# Shaping a nanobody against an eL8/eL30/eS12/Gadd45 domain

The starting design was a 120-residue nanobody set against a ribosomal protein eL8/eL30/eS12/Gadd45 domain-containing protein. Every structure and effect described here came from computational prediction, not from measurement.

Target sequence: MQNKQKTLNLLGLAQKAGKLATGFDAVKISLSKNQAKLIFIGNDVSQNTKDKLNFLIRKKDVKLVDTFSSAEITQALGKERKLVSVTDSGFSKAMIKNLNEGV

Starting nanobody: EVQLVESGGGLVQPGGSLTLSCAASGFFFSHFNMAWYRQAPGKKRELVAGVRKDGSTTYMDSVKGRFTISRDNAKNSVYLQMNSLRAEDTAVYYCAASRLVQFSPSFAYWGQGTLVTVSS

Numbering runs sequentially along each chain, without an antibody scheme. CDR3 supplied most of the interface, pairing its backbone with the target strand at Leu64 and laying its own Phe107 between that strand and a helix. CDR1 and CDR2 met the target's Arg58, Lys59 and Asp61, where the helix gave way to a loop.

## CDR3 along the target strand

With tryptophan in place of Gln102, the binder was predicted to underperform the running best, here the starting design. Glutamine had hydrogen-bonded to target Thr67 and the backbone of target Leu99. The candidate had no reliable pose, but a bulky indole plausibly could not replace the amide's bonds. Gln102 stayed.

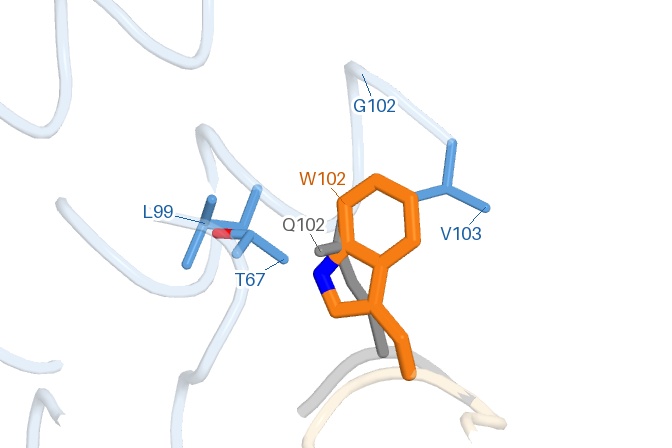
Tryptophan (orange) in place of Gln102 (gray), with target Thr67, Leu99 and Val103 (blue). In every panel, a dashed line is a polar contact in that particular model; the text follows the consensus of the predictions, so the two can differ.

Tyrosine in place of Leu100 probably impaired binding severely. Leucine had rested against target Leu64, Val65 and Asp66. The candidate could not be placed with confidence, so crowding by the ring was only an inference. Leucine was kept.

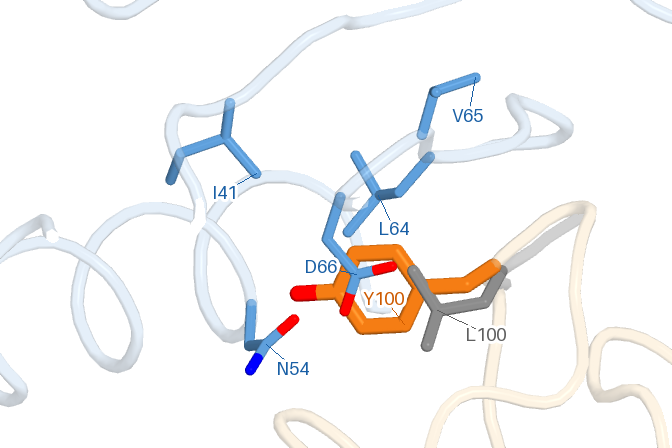
Tyrosine in place of Leu100, with target Leu64, Val65 and Asp66.

Relative to the running best, glutamine in place of Val101 seemed in the prediction to disfavor complex formation. Valine, which stayed, touched target Lys63, Val65 and Ile96 and paired backbones with target Leu64. No dependable pose emerged, but a polar amide may have suited this largely greasy patch poorly.

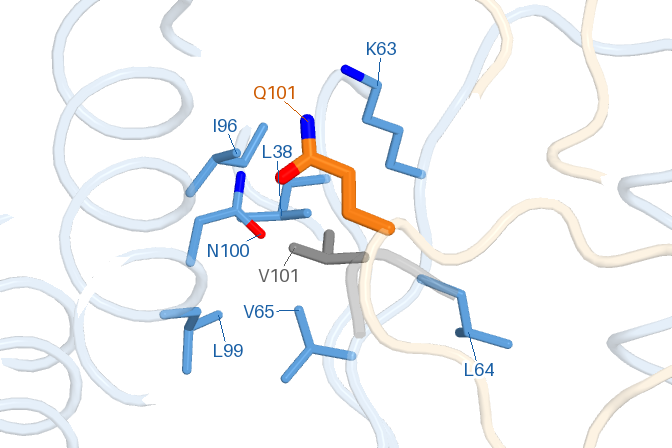
Glutamine in place of Val101, overlaid on the earlier pose, with target Lys63, Val65 and Ile96.

A candidate with tryptophan in place of Arg99 was built from the running best and was the weaker predicted binder. Arginine had hydrogen-bonded to the target backbone at Ile57, Lys60 and Val62. The new pose was uncertain, though an indole with one donor seemed unlikely to sustain that network. The substitution was dropped.

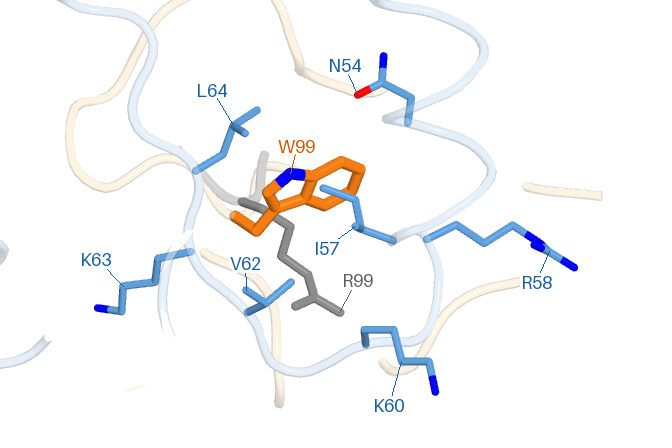
Tryptophan in place of Arg99, with target Ile57, Lys60 and Val62.

Against the running best, glutamine in place of Arg99 won on predicted affinity and was carried forward. It still bonded to the target backbone at Ile57 and Lys60, suggesting that a shorter, neutral donor sufficed. Elsewhere, binder Ser104 gained a hydrogen bond to target Asp66, while binder Leu100 lost contact with target Val65.

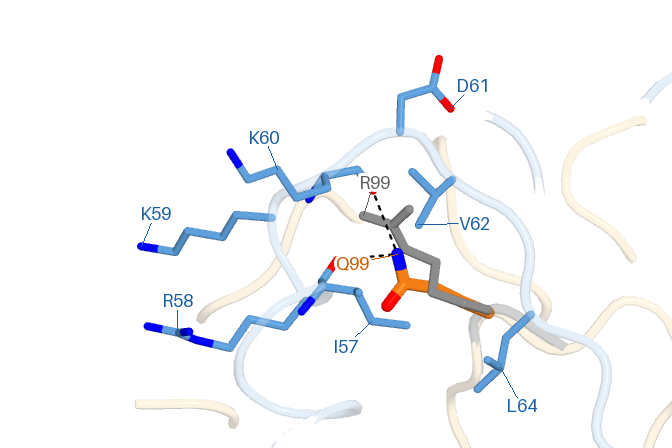
Glutamine in place of Arg99, with target Ile57, Lys60 and Val62.

With isoleucine in place of Leu100, the modelled binder held the target less firmly, so leucine remained. Both isomers lay against target Leu64 and Asp66, and the contacts did not explain the difference.

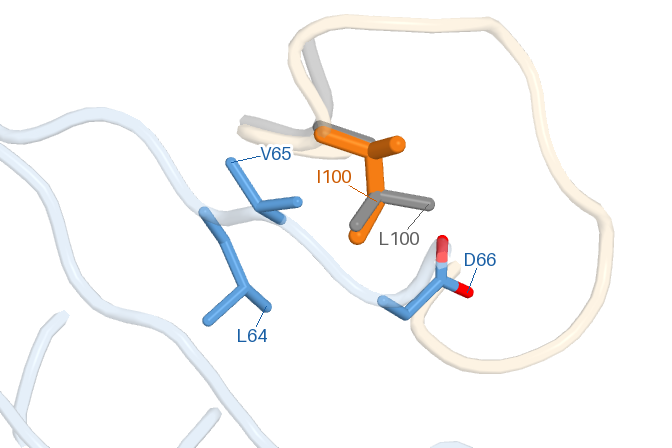
Isoleucine in place of Leu100, with target Leu64, Val65 and Asp66.

## Around target Asp66 and the neighboring helix

With arginine in place of Ser104, the binder was predicted to outperform the running best. Serine's hydrogen bond to target Asp66 became a salt bridge, and pairing opposite charges probably accounted for the gain. Arg104 joined Gln99 in the running best.

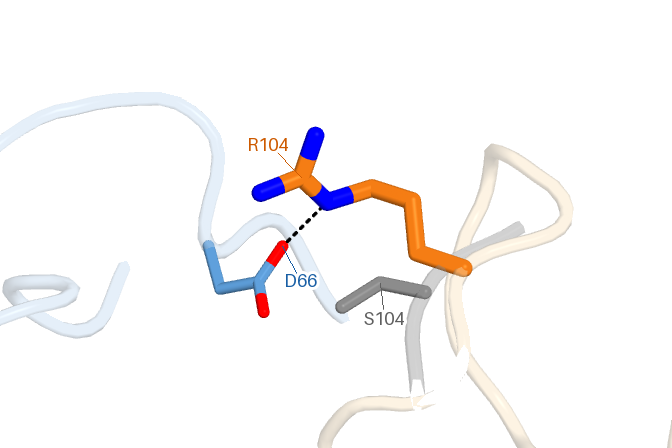
Arginine in place of Ser104, with target Asp66.

Valine in place of Phe107 was expected to impair binding greatly and was discarded. The phenyl ring had spanned target Ile41, Lys50, Asn54, Leu64 and Asp66. No trustworthy pose resulted, but valine was presumably too short to bridge helix and strand.

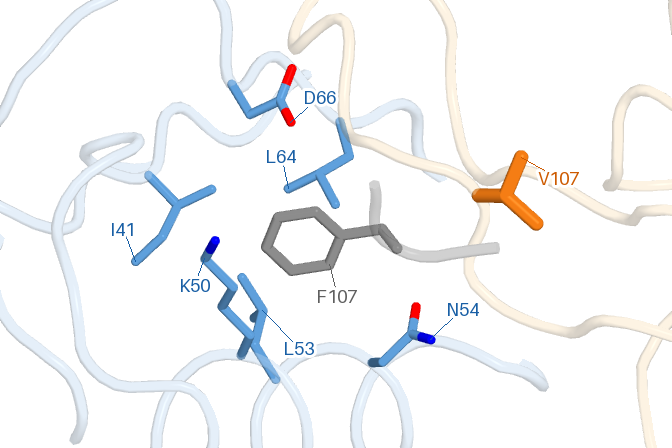
Valine in place of Phe107, overlaid on the earlier pose, with target Ile41, Lys50, Asn54 and Leu64.

Glutamine in place of Lys53 in CDR2, together with tryptophan in place of Gln99, seemed to disfavor the modelled complex relative to the running best. Position 53 traded a salt bridge with target Asp61 for a hydrogen bond to target Lys63, removing a close pairing of like charges. Trp99 leaned on target Ile57, Arg58 and Leu64 but lacked glutamine's side-chain hydrogen bonds. Either loss could have mattered, and neither substitution was kept.

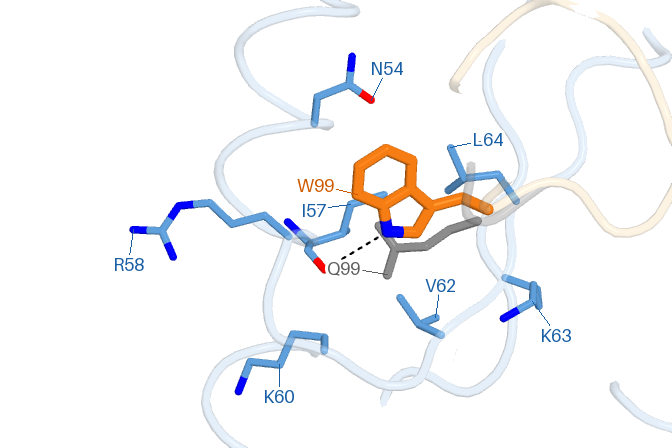
Tryptophan in place of Gln99, with target Ile57, Arg58 and Leu64.

Built from the running best, the candidate with glycine in place of Ser106 was predicted to bind about as strongly. Serine's hydrogen bond to target Asp66 gave way to a glancing contact, suggesting that this bond contributed little. Serine stayed.

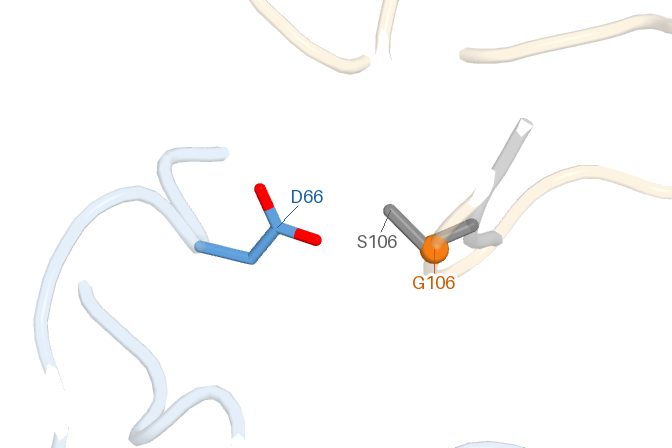
Glycine in place of Ser106, with target Asp66.

Against the running best, phenylalanine in place of Leu100 lost heavily on computed affinity and was set aside. Leucine had touched target Leu64 and Asp66, whereas the candidate's placement was unresolved. The resemblance to the tyrosine result pointed to the ring itself, more than the hydroxyl, as the difficulty.

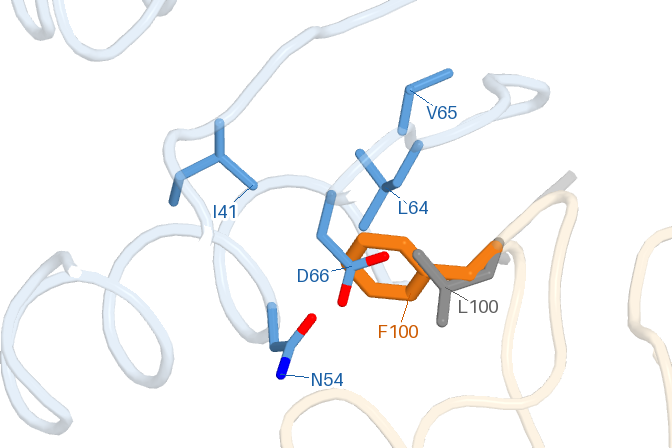
Phenylalanine in place of Leu100, with target Leu64, Val65 and Asp66.

With aspartate in place of Val101 and histidine in place of Phe107, the modelled binder held the target far less firmly. Valine had contacted target Lys63 and Ile96, and phenylalanine had covered target Ile41 and Leu64. Both replacements added polarity where hydrophobic packing seemed useful, but there was no credible pose and their effects could not be separated. Both were dropped.

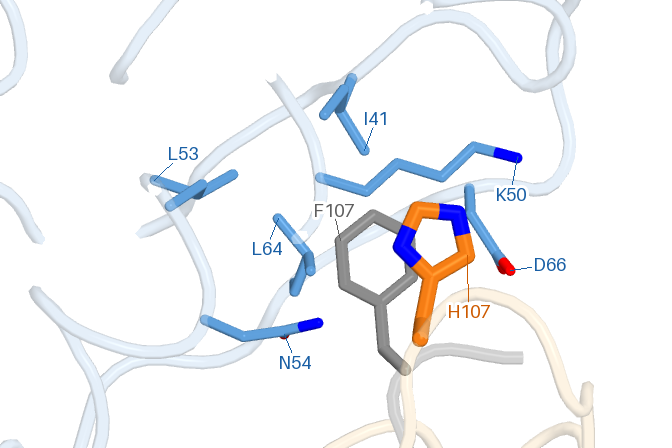
Histidine in place of Phe107, with target Ile41, Asn54 and Leu64.

With tryptophan in place of Phe107, the binder roughly matched the running best in the prediction. The indole preserved the earlier contacts, reached target Leu53 and hydrogen-bonded to target Asp66. The site apparently had room for a larger aromatic without rewarding it, and phenylalanine remained.

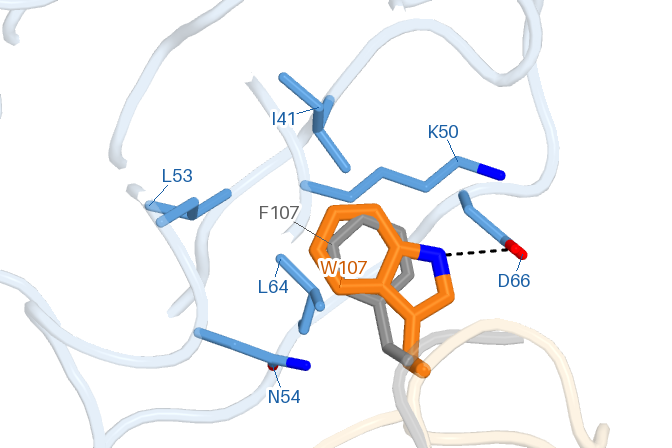
Tryptophan in place of Phe107, with target Ile41, Leu53 and Asp66.

Arginine in place of Gln99, a return to the starting residue, was predicted to impair binding. In this comparison both residues bonded to the target backbone at Ile57, Lys60 and Val62, so hydrogen bonds did not explain the gap. A positive charge may have been less welcome beside the target's lysine-rich loop. Glutamine was retained.

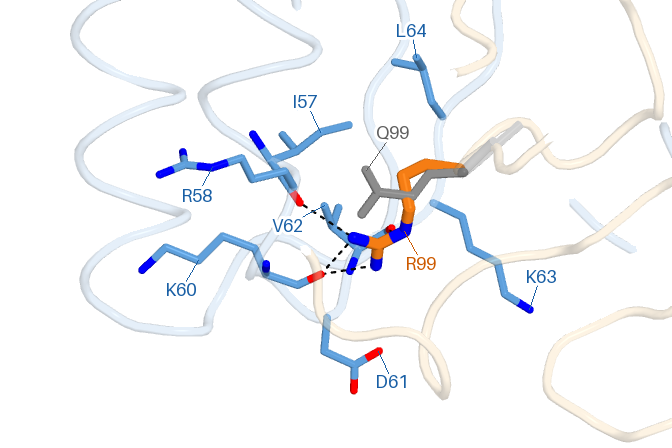
Arginine in place of Gln99, with target Ile57, Lys60 and Val62.

## CDR1 and CDR3 across the helix, loop and strand

Relative to the running best, alanine in place of Gly26 with arginine in place of Tyr109 seemed to disfavor the computed complex strongly. Glycine, in CDR1, had only grazed target Arg58 and Lys59, while tyrosine had rested on target Asn54 and bonded to its backbone. With the pose in doubt, lost glycine flexibility and lost aromatic packing were both possible causes. Neither substitution advanced.

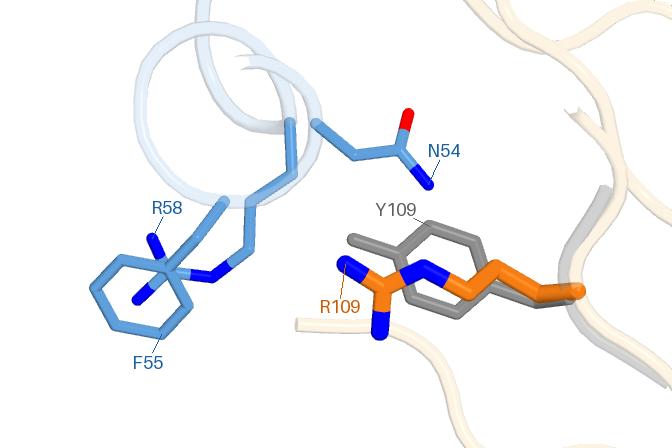
Arginine in place of Tyr109, overlaid on the earlier pose, with target Asn54, Phe55 and Arg58.

A candidate with tyrosine in place of Gly26 and asparagine in place of Ser106, built from the running best, was by far the weaker predicted binder. It adopted a different pose. Tyr26 now bonded to target Asp66, formerly the serine's partner, while Asn106 merely brushed target Val103. The pair may have unsettled the original arrangement, and it was discarded.

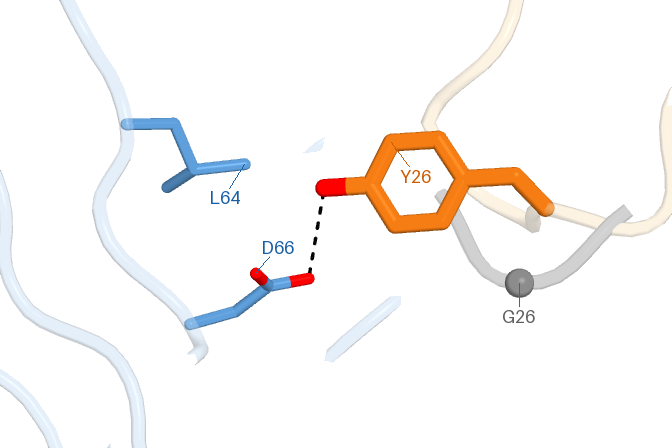
Tyrosine in place of Gly26, with the old binder overlaid on the new pose, beside target Leu64 and Asp66.

Against the running best, the candidate with threonine in place of Phe28 and tyrosine in place of His31 won on predicted affinity. Thr28 gave up contact with target Lys59 but kept a backbone bond to target Arg58, which also gained a bond from the binder's Gly26 backbone. Where histidine had touched only target Asp61, tyrosine covered target Lys59, Lys60 and Asp61. Broader coverage of the loop may have helped, though neither substitution was tested alone. Both were carried forward.

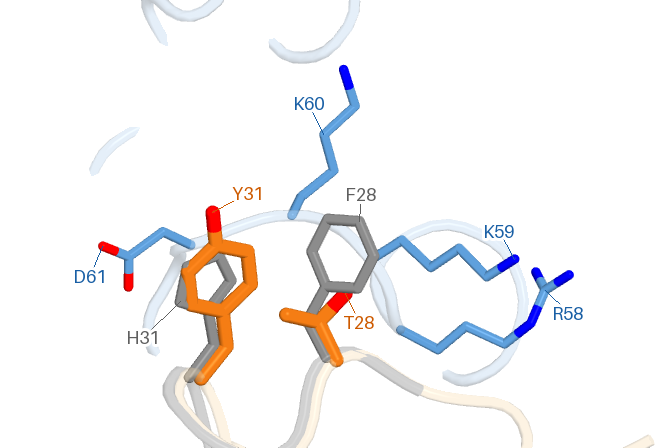
Tyrosine in place of His31 and threonine in place of Phe28, with target Arg58 through Asp61.

With phenylalanine in place of Gln99, the modelled binder held the target much less firmly. No pose was convincing, but a phenyl ring could not donate glutamine's hydrogen bonds to the target backbone at Ile57 and Lys60, a likely reason for the drop. Glutamine stayed.

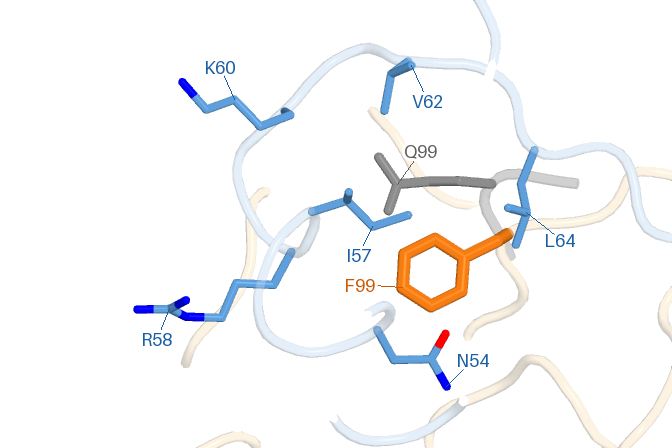
Phenylalanine in place of Gln99, with target Ile57, Lys60 and Val62.

With tryptophan in place of Leu100, the binder was predicted to fall far short of the running best. The indole kept leucine's contacts with target Leu64, Val65 and Asp66 and added target Ile41. However, binder Ser106 lost its bond to target Asp66, binder Phe107 its packing against target Asn54, and binder Lys53 its packing against target Lys63. The ring seemed to fit at the expense of other contacts, and leucine was kept.

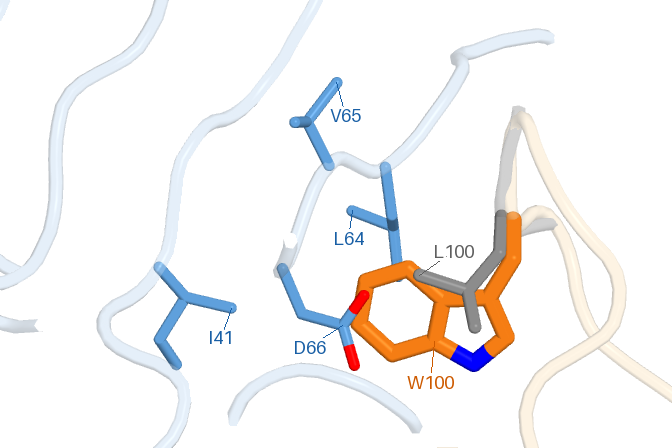
Tryptophan in place of Leu100, with target Ile41, Leu64, Val65 and Asp66.

## The interface as a whole

The best design overall carried Thr28, Tyr31, Gln99 and Arg104. Its interface was modelled with confidence, and its predicted binding was far better than that of the start.

Best design: EVQLVESGGGLVQPGGSLTLSCAASGFTFSYFNMAWYRQAPGKKRELVAGVRKDGSTTYMDSVKGRFTISRDNAKNSVYLQMNSLRAEDTAVYYCAASQLVQFRPSFAYWGQGTLVTVSS

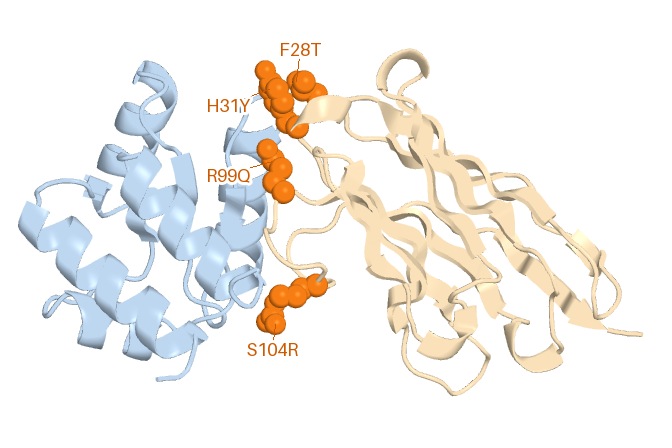
The whole complex, with the target pale blue, the binder pale orange and side chains that differ from the start as orange spheres.

The predictions favored a CDR3 whose backbone paired with target Leu64 through binder positions 99 and 101. Along that stretch they preferred a neutral hydrogen-bond donor, glutamine, at 99, leucine at 100, hydrophobic valine at 101 and glutamine at 102. They also favored arginine at 104 facing target Asp66 and a large aromatic, phenylalanine or tryptophan, at 107, while position 106 tolerated glycine. In CDR1, Thr28 and Tyr31 were favored as a pair beside the target loop.

The predictions argued against aromatic rings at binder positions 99, 100 and 102, isoleucine at 100, a polar side chain at 101 and a small one at 107. Binder Gly26, Lys53 and Tyr109 were changed only in pairs that fared worse, so the case for preserving each was more tentative.